Scientist: The target is an acetyltransferase.
Target sequence: MAKLEQPVLALSSGLELRPWRASDADSLVTAGQDPAIRQWNLLVVASAAEAGKRIERMHERWQNEQSAIWAIAHPDGGQAVGLIGLGDIDLAGGSAEILYWVLPAGRGRGVMVEATKRLSQWAFDDLGLHRLRLCHSMANPASCRVATKAGFSVEGTMRSALLHEDGWHDQHLHALVQGDI
Starting binder, a 75-residue minibinder: MSNRELLIEIVRLIEEFEDDEEAFYREVRRRLGPEIREFFLQNGRDAGFPSPEAVMERLIASARYRYTRNGVPFQ

Folding the sequences together gives this model.
């Protein structure tokens, strides 16, 4: 990661996973205002300038091997329609966590399932990870479906794991291991 | 203050004091102490927390998890 350029990962649907760009700032501001994204993510971006600083931080964290964050976009200069990435990267232990959100323009066509599968394969084959996890609130069935359709297996329920606007939520823990596909 | 607003304020302090944990805790207590105490009195005892300090630590842990998981801080 520190010596690698962040790659572009093609999706079979014609979309791609690409590095975030300064020109994506407005998409990030829009995401911070989207009710569905706000419901499950604590994303706060009030201005394009603030979005630009966050995009710079994504690149710094790639260099520091702390996270790996892609925009989901149409090729040829298309705007970002979502975010997917790896957080909590442990290269020595061979693990990371999948994280994502999607704007309305990217919803409804299996885009996140496809993106999750593609990123998982890159994480295993190119980054050398062995295990990926995906956690979501039990009240979020859309995220459960993404995990299940991407081939992740349920490992358990973490009780009262995360505070949301309406109180503490239980979370599902899903995992994908090298060789599961 | 809502749960979301409280978590956002903690995330802002995580970012502001990223390299100074002592200052971070001092400012959480100073800026958010009354809100954390109110949260404890309204919610925390019934949820089994023994003190406002225990609630504070759990809120900080929740904010840190979200800060590190989004790839873009809550900001």
């Amino acid at each position: 990661m520190a010596k690698l350029e962040q790659p572009v990962l093609a999706l079979s649907s014609g979309l791609e996973l690409r590095p975030w760009r300064a020109s994506d700032a407005d998409s990030l501001v829009t995401a911070g205002q989207d009710p569905a994204i706000r419901q499950w993510n604590l994303l706060v971006v009030a201005s394009a300038a603030e979005a630009g600083k966050r995009i710079e931080r994504m690149h710094e964290r790639w260099q520091n091997e702390q996270s790996a964050i892609w925009a989901i976009a149409h090729p040829d200069g298309g705007q970002a329609v979502g975010l997917i990435g790896l957080g909590d990267i442990d290269l020595a232990g061979g693990s990371a966590e999948i994280l994502y959100w999607v704007l309305p323009a990217g919803r409804g066509r299996g885009v996140m399932v496809e993106a999750t599968k593609r990123l998982s394969q890159w994480a295993f084959d190119d980054l050398g990870l062995h295990r990926l996890r995906l956690c979501h609130s039990m009240a979020n069935p859309a995220s459960c479906r993404v995990a299940t359709k991407a081939g992740f297996s349920v490992e358990g329920t973490m009780r009262s794991a995360l505070l949301h606007e309406d109180g503490w939520h239980d979370q599902h823990l899903h995992a994908l291991v090298q060789g599961d596909i | 203050m809502s749960n979301r607003e409280l978590l956002i304020e903690i995330v802002r302090l995580i970012e502001e004091f990223e390299d100074d944990e002592e200052a971070f805790y001092r400012e959480v207590r100073r800026r958010l102490g009354p809100e954390i105490r109110e949260f404890f009195l309204q919610n925390g005892r019934d949820a089994g927390f023994p003190s406002p300090e225990a609630v504070m630590e759990r809120l900080i842990a929740s904010a840190r998890y979200r800060y590190t998981r989004n790839g873009v801080p809550f900001q």
Every structure here is modelled, and any talk of better or worse binding is a computer's forecast, not a laboratory result. First mutant: P73I, in the binder's C-terminal loop. What does it do?

Colleague: P73I is predicted to be neutral, so the starting design remains the best design so far. P73 has no steady contact with the target. I73 rests against the target's N41 and L42, but the binder's Y67 loses its contact with the target's R57. One contact gained for one lost may explain the lack of change.

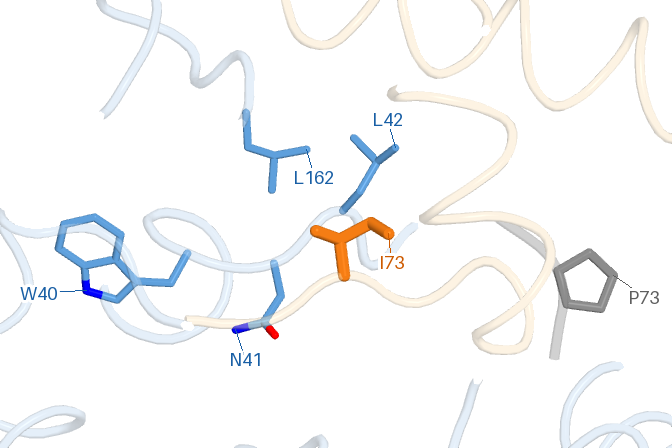
P73I, with the old binder laid onto the new pose: old side chain gray, new one orange, and the target's W40, N41, L42 and L162 blue. Only one of the repeated predictions is pictured each time, with dashes for its possible hydrogen bonds; the text follows the consensus of the predictions, so the two can differ.

Scientist: Next is R66Y, on the binder's third helix. How does that replacement fare?

Colleague: R66Y is predicted to be strongly beneficial. It is carried forward, and the best design so far now has Y66. The arginine lies against the target's L42 and L162, and its side chain hydrogen-bonds to H164 and to the backbone of L163. The tyrosine gives up the H164 bond but keeps the one to L163's backbone, keeps both leucines and adds N41. A likely reason is that an aromatic ring suits this greasy patch better than a charged chain, while its hydroxyl still allows a hydrogen bond.

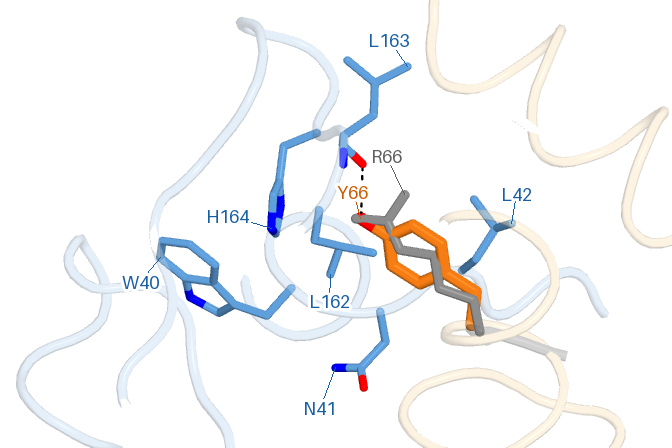
R66Y beside the target's W40, N41, L42, L162, L163 and H164.

Scientist: Now R58I, also on helix 3. What happens when that arginine becomes isoleucine?

Colleague: This replacement is predicted to be strongly deleterious, and R58 stays. The arginine's side chain hydrogen-bonds to the backbone of the target's S160 and lies along W168. I58 still touches W168 but cannot form the hydrogen bond, which is probably what costs it. New contacts elsewhere, including a salt bridge from the binder's E18 to the target's R57, don't make up the difference.

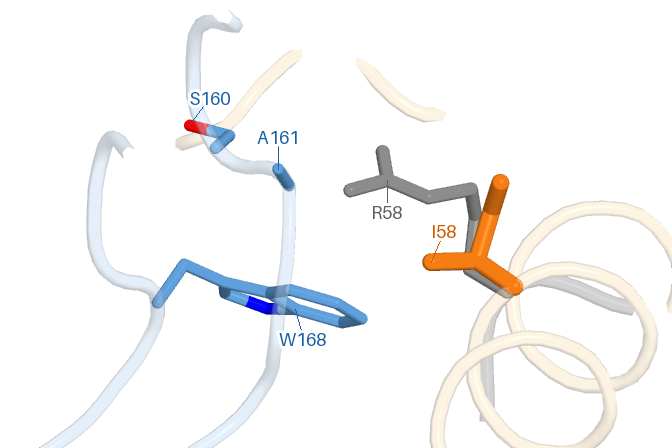
R58I beside the target's S160, A161 and W168.

Scientist: Then F39L, on helix 2. Does a smaller greasy side chain do the job?

Colleague: Not as well: F39L is predicted to be deleterious, by a clear but not extreme margin, and F39 is kept. The phenylalanine sits firmly against the target's L163 and W168, whereas the leucine only grazes them. The simplest inference is that leucine is too small to fill the space and lacks the flat ring that can stack with a tryptophan.

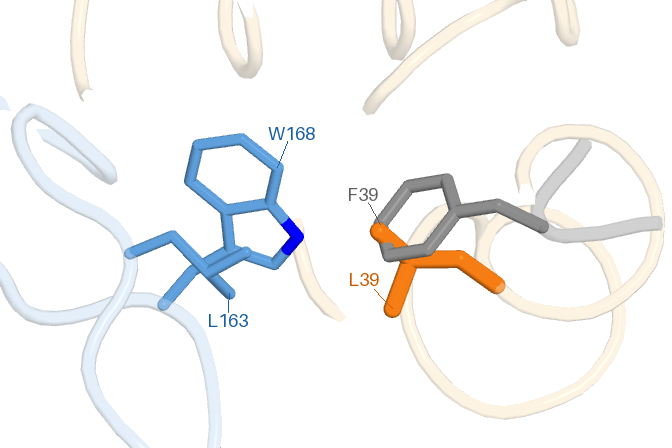
F39L beside the target's L163 and W168.

Scientist: F74L is next, in the C-terminal loop. What does it change?

Colleague: Very little overall. The mutant is predicted to be neutral and isn't carried forward. F74 makes only light contact with the target's R57 and R61, while L74 settles against V44. Meanwhile the binder's R69 loses its salt bridges to the target's D88 and E97. Losing them without a predicted penalty hints that they contribute little, though the new V44 contact could be masking a cost.

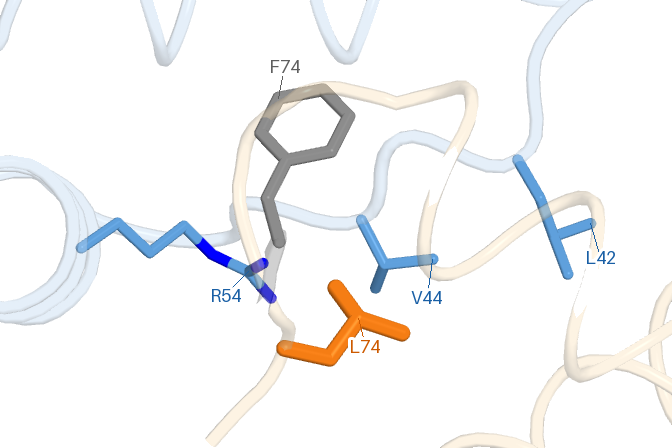
F74L, with the old binder laid onto the new pose, beside the target's L42, V44 and R54.

Scientist: What about E18D, in the loop after the binder's first helix?

Colleague: E18D is predicted to be neutral, and E18 stays. Neither side chain holds a steady contact with the target in this comparison. Both carry a negative charge and aspartate is just shorter, so a small effect is unsurprising. R69 again loses its salt bridge to the target's D88, again at no visible cost.

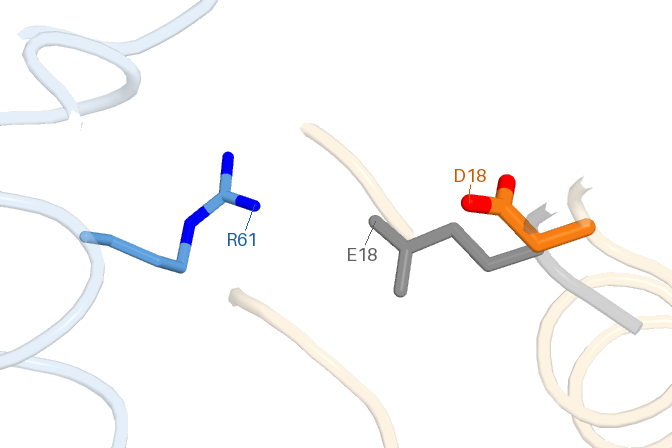
E18D near the target's R61.

Scientist: Back to position 74, this time with F74Y. Does a hydroxyl on the ring matter?

Colleague: The predictions see no real difference, so F74Y counts as neutral and F74 remains. The phenylalanine's light touch on the target's R57 and R61 disappears, and Y74 has no steady contact of its own. E18 gains a salt bridge with R57, while R69 loses the one with D88. A side chain this loosely engaged probably has little to lose.

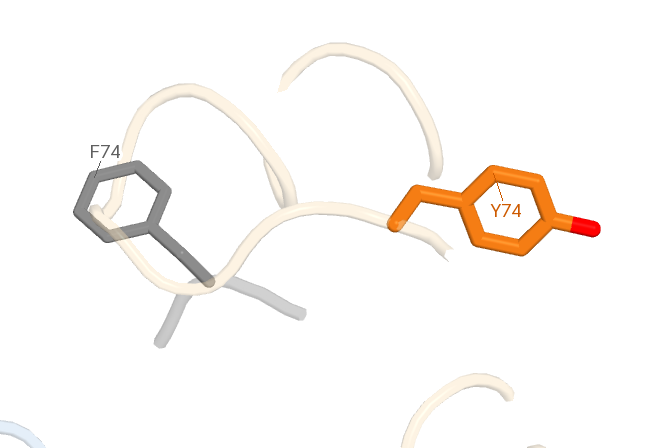
F74Y, with the old binder laid onto the new pose; no target residue is close enough to be drawn.

Scientist: Y67H, on helix 3, swaps one ring for a smaller, more polar one. What is the result?

Colleague: It is predicted to be neutral, leaving Y67 in the best design so far. The tyrosine only brushes the target's R57, and the histidine has no steady contact at all. With so little contact to begin with, its loss would be expected to matter little.

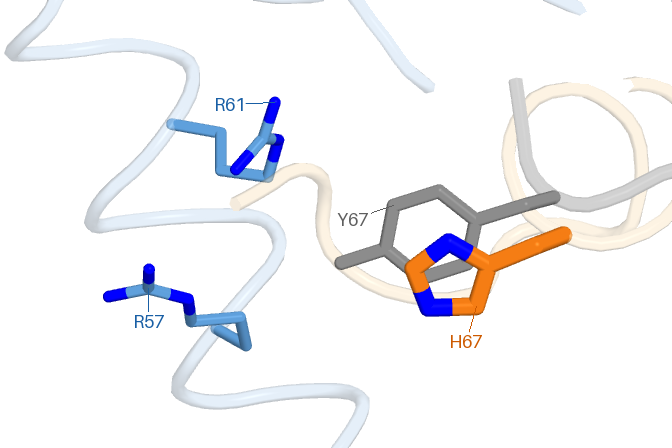
Y67H near the target's R57 and R61.

Scientist: L7W puts a much larger side chain on helix 1. How is it tolerated?

Colleague: Badly: L7W is predicted to be strongly deleterious, and L7 is kept. The leucine nestles against the target's L42 and L163. With tryptophan, the model can't settle on a trustworthy bound arrangement, so there are no new contacts to interpret. Tryptophan's bulk may simply be too much for the space, but that is a guess from size alone.

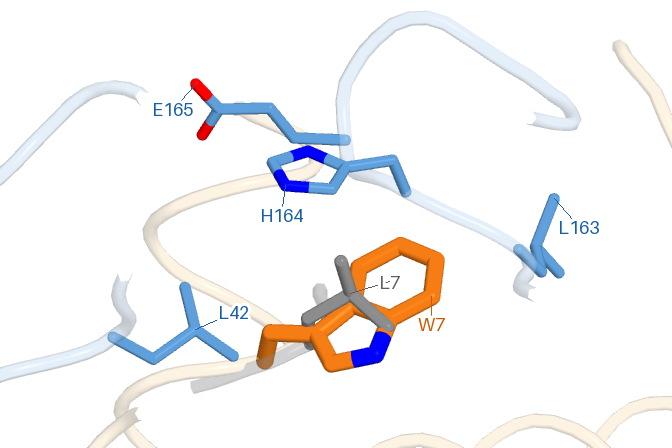
L7W beside the target's L42, L163, H164 and E165.

Scientist: Now R69M, near the end of helix 3, which removes a charge. What follows?

Colleague: R69M is predicted to be beneficial, a plain gain if not a huge one. It is carried forward, so the best design so far now has Y66 and M69. The arginine forms salt bridges with the target's D88 and E97 but also sits near R133, which carries the same charge. The methionine trades those salt bridges for contact with G87, E97 and L99. Greasy contact without the nearby like charge may be worth more here. P73 also gains a contact with M58 and a backbone hydrogen bond to R54, so M69's own contacts may not be the whole story.

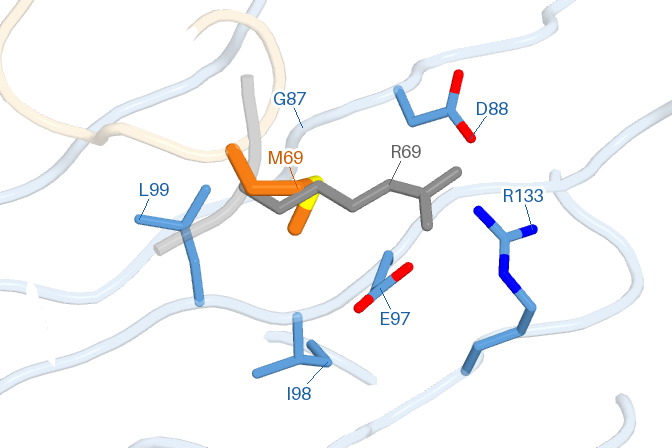
R69M beside the target's G87, D88, E97, I98, L99 and R133.

Scientist: G71P comes next, in the loop just after helix 3. What does proline do there?

Colleague: It is predicted to be deleterious, clearly though not drastically, and G71 stays. The glycine lightly touches the target's M58, I69, L83 and L99, and the proline loses all of that. Its neighbours V72 and P73 also lose their contacts with M58. Proline is far stiffer than glycine, so it may stop this loop from settling against the target.

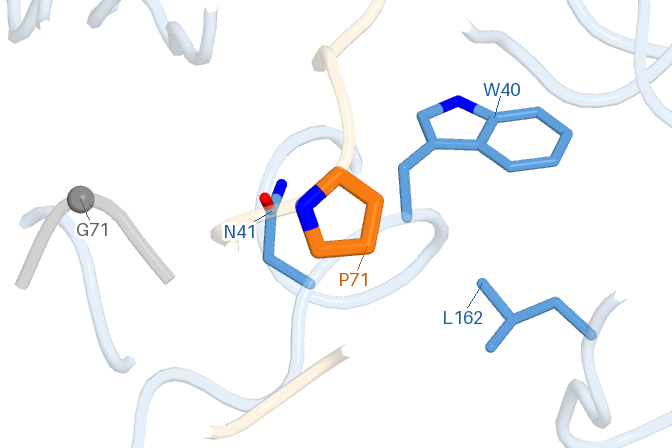
G71P, with the old binder laid onto the new pose, beside the target's W40, N41 and L162.

Scientist: S62M, on helix 3, replaces a small polar residue with a long greasy one. Better or worse?

Colleague: Much worse; the mutant is predicted to be strongly deleterious, and S62 is retained. The serine's side chain hydrogen-bonds to the backbone of the target's L163. M62 gains contact with L162, L163 and W168, yet the whole pose shifts, and Y66 loses its own hydrogen bond to L163's backbone. The larger side chain probably needs room that the original pose doesn't offer.

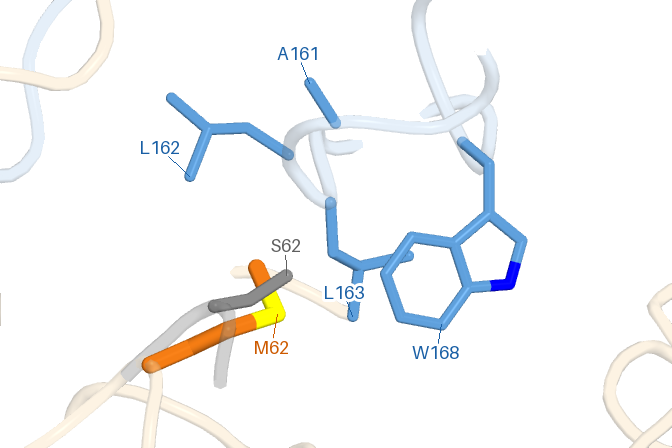
S62M beside the target's A161, L162, L163 and W168.

Scientist: And S2T, at the binder's N-terminus?

Colleague: S2T is predicted to be neutral, so S2 stays. Serine and threonine both touch the target's E165 only lightly. They are also chemically similar, each with a hydroxyl, so little change is expected.

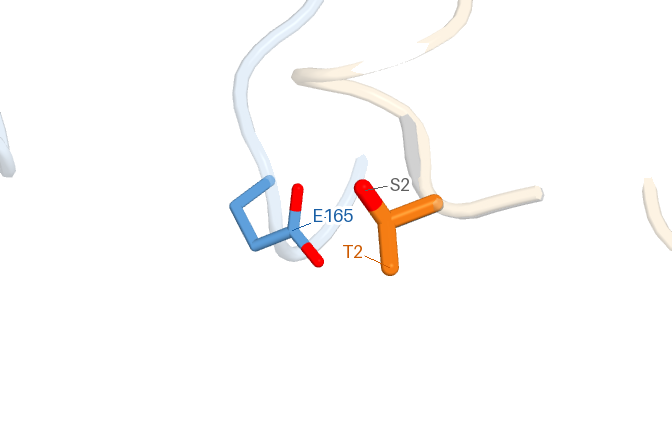
S2T near the target's E165.

Scientist: Position 7 again, now with L7I, a replacement of the same size. How does it do?

Colleague: Despite its modest look, L7I is predicted to be strongly deleterious, and L7 holds its place. I7 still meets the target's L42 and L163, just as the leucine does. The listed losses are distant ones, P73's contacts with M58 and R61. Those contacts don't really explain so large a drop; the different branching of isoleucine might fit less well, but nothing here shows it.

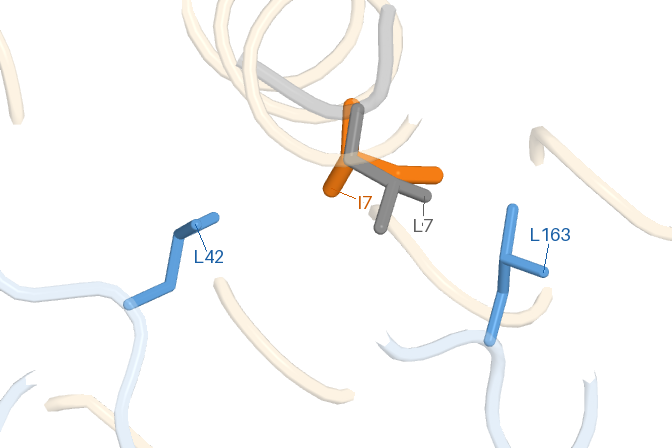
L7I beside the target's L42 and L163.

Scientist: Y66N revisits position 66 with a small polar side chain. What is the outcome?

Colleague: A large loss: Y66N is predicted to be strongly deleterious, and Y66 stays. The asparagine keeps contact with the target's L42 but loses L162 and the hydrogen bond to L163's backbone. The binder's N70 and V72 lose contacts too. Asparagine is probably too small and too polar to replace the tyrosine ring.

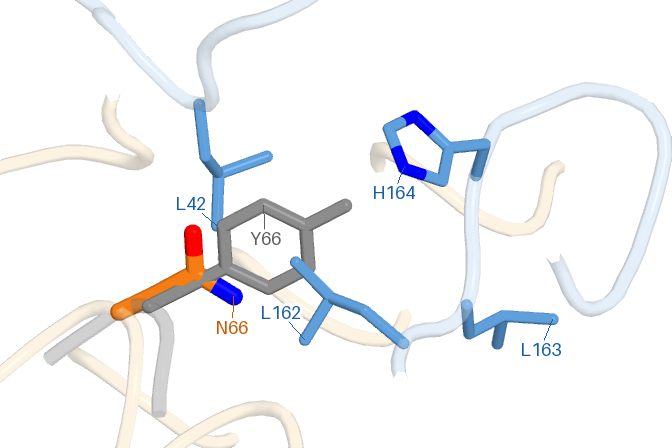
Y66N beside the target's L42, L162, L163 and H164.

Scientist: I8F, on helix 1, enlarges a greasy side chain. Does that help?

Colleague: No, I8F is predicted to be strongly deleterious, and the best design so far keeps I8. The isoleucine touches the target's L42 and V44; the phenylalanine keeps only V44. V72 also loses its contacts with L28, L43 and R54. The larger ring may crowd this spot and disturb the neighbouring loop.

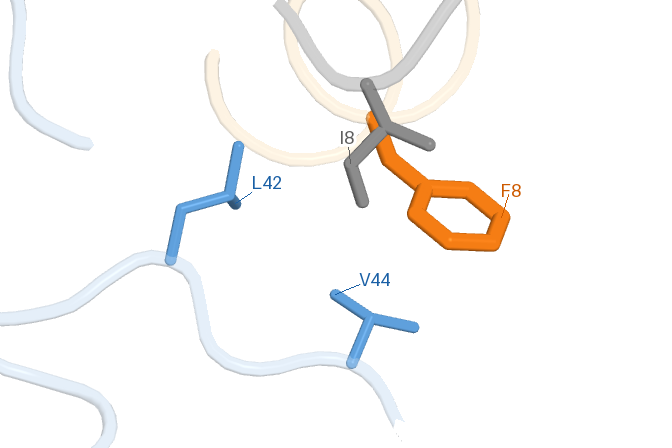
I8F beside the target's L42 and V44.

Scientist: Y65L, on helix 3, removes a ring and a hydroxyl together. What does that do?

Colleague: It is predicted to be strongly deleterious, so Y65 remains. The tyrosine hydrogen-bonds to the target's E97 and also lies against L162. L65 keeps L162 and adds A161, but has no way to hydrogen-bond to E97. M69 also leaves G87, E97 and L99 for L162. Losing the polar partner for E97 is a likely cause, though M69's move may contribute.

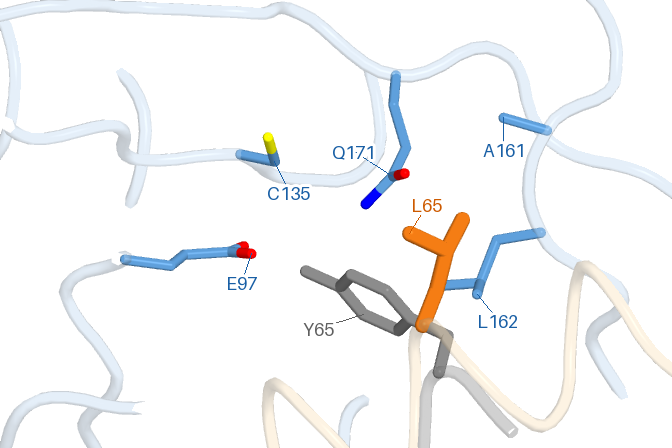
Y65L beside the target's E97, C135, A161, L162 and Q171.

Scientist: F49M, in the loop between helices 2 and 3: does it change anything?

Colleague: F49M is predicted to be neutral, and F49 stays. The phenylalanine only skims the target's W168, while the methionine makes fuller contact. F74, however, loses its contact with V44, which may cancel the gain.

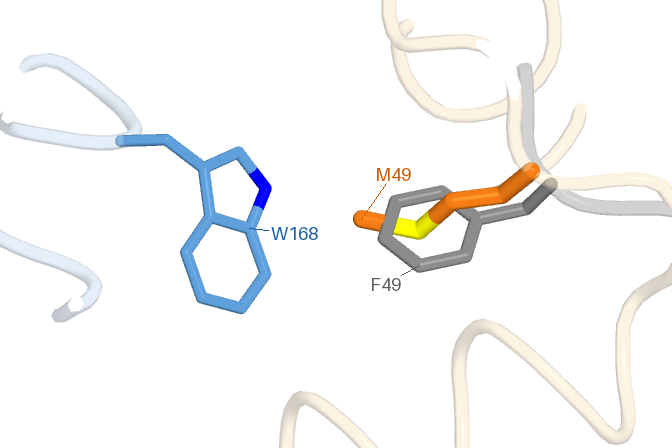
F49M beside the target's W168.

Scientist: So which design comes out on top?

Colleague: The starting design with R66Y + R69M, predicted to bind far better than the start.
Final sequence: MSNRELLIEIVRLIEEFEDDEEAFYREVRRRLGPEIREFFLQNGRDAGFPSPEAVMERLIASARYYYTMNGVPFQ

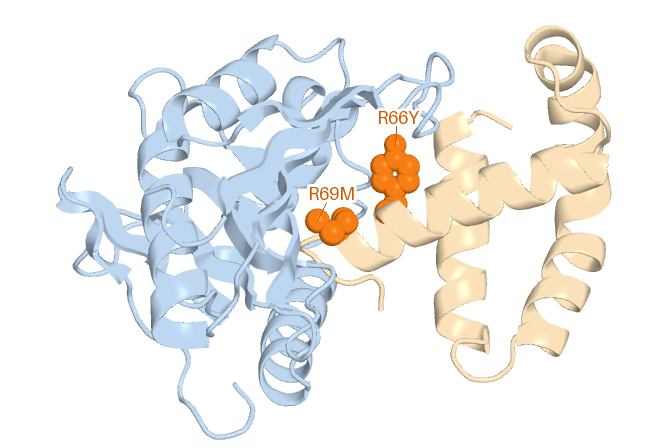
The whole final complex, with the target pale blue, the binder pale orange and the side chains that differ from the start shown as orange spheres.

Scientist: What does this target want from a binder, then?

Colleague: The predictions favor a greasy surface with a few well-placed polar groups. On helix 1, L7 and I8 meet the target's L42, L163 and V44, and they favor keeping both: tryptophan or isoleucine at 7, and phenylalanine at 8, all look costly. On helix 2, position 39 favors a phenylalanine against L163 and W168 over a leucine.

Helix 3 carries the most. Position 66 favors tyrosine over arginine or asparagine, joining ring contact to a hydrogen bond. Y65 and R58 appear to need their polar ends, for E97 and the backbone of S160, and position 62 favors a small serine over methionine. Position 69 favors methionine over arginine, despite the acidic D88 and E97 nearby, though contacts gained at P73 may share the credit. Just beyond, G71 is better left free of proline.

The replacements tried at 2, 18, 49, 67, 73 and 74 make little predicted difference, so those positions look more forgiving. What to avoid is extra bulk on helix 1 or at 62, and giving up a hydrogen bond for grease alone.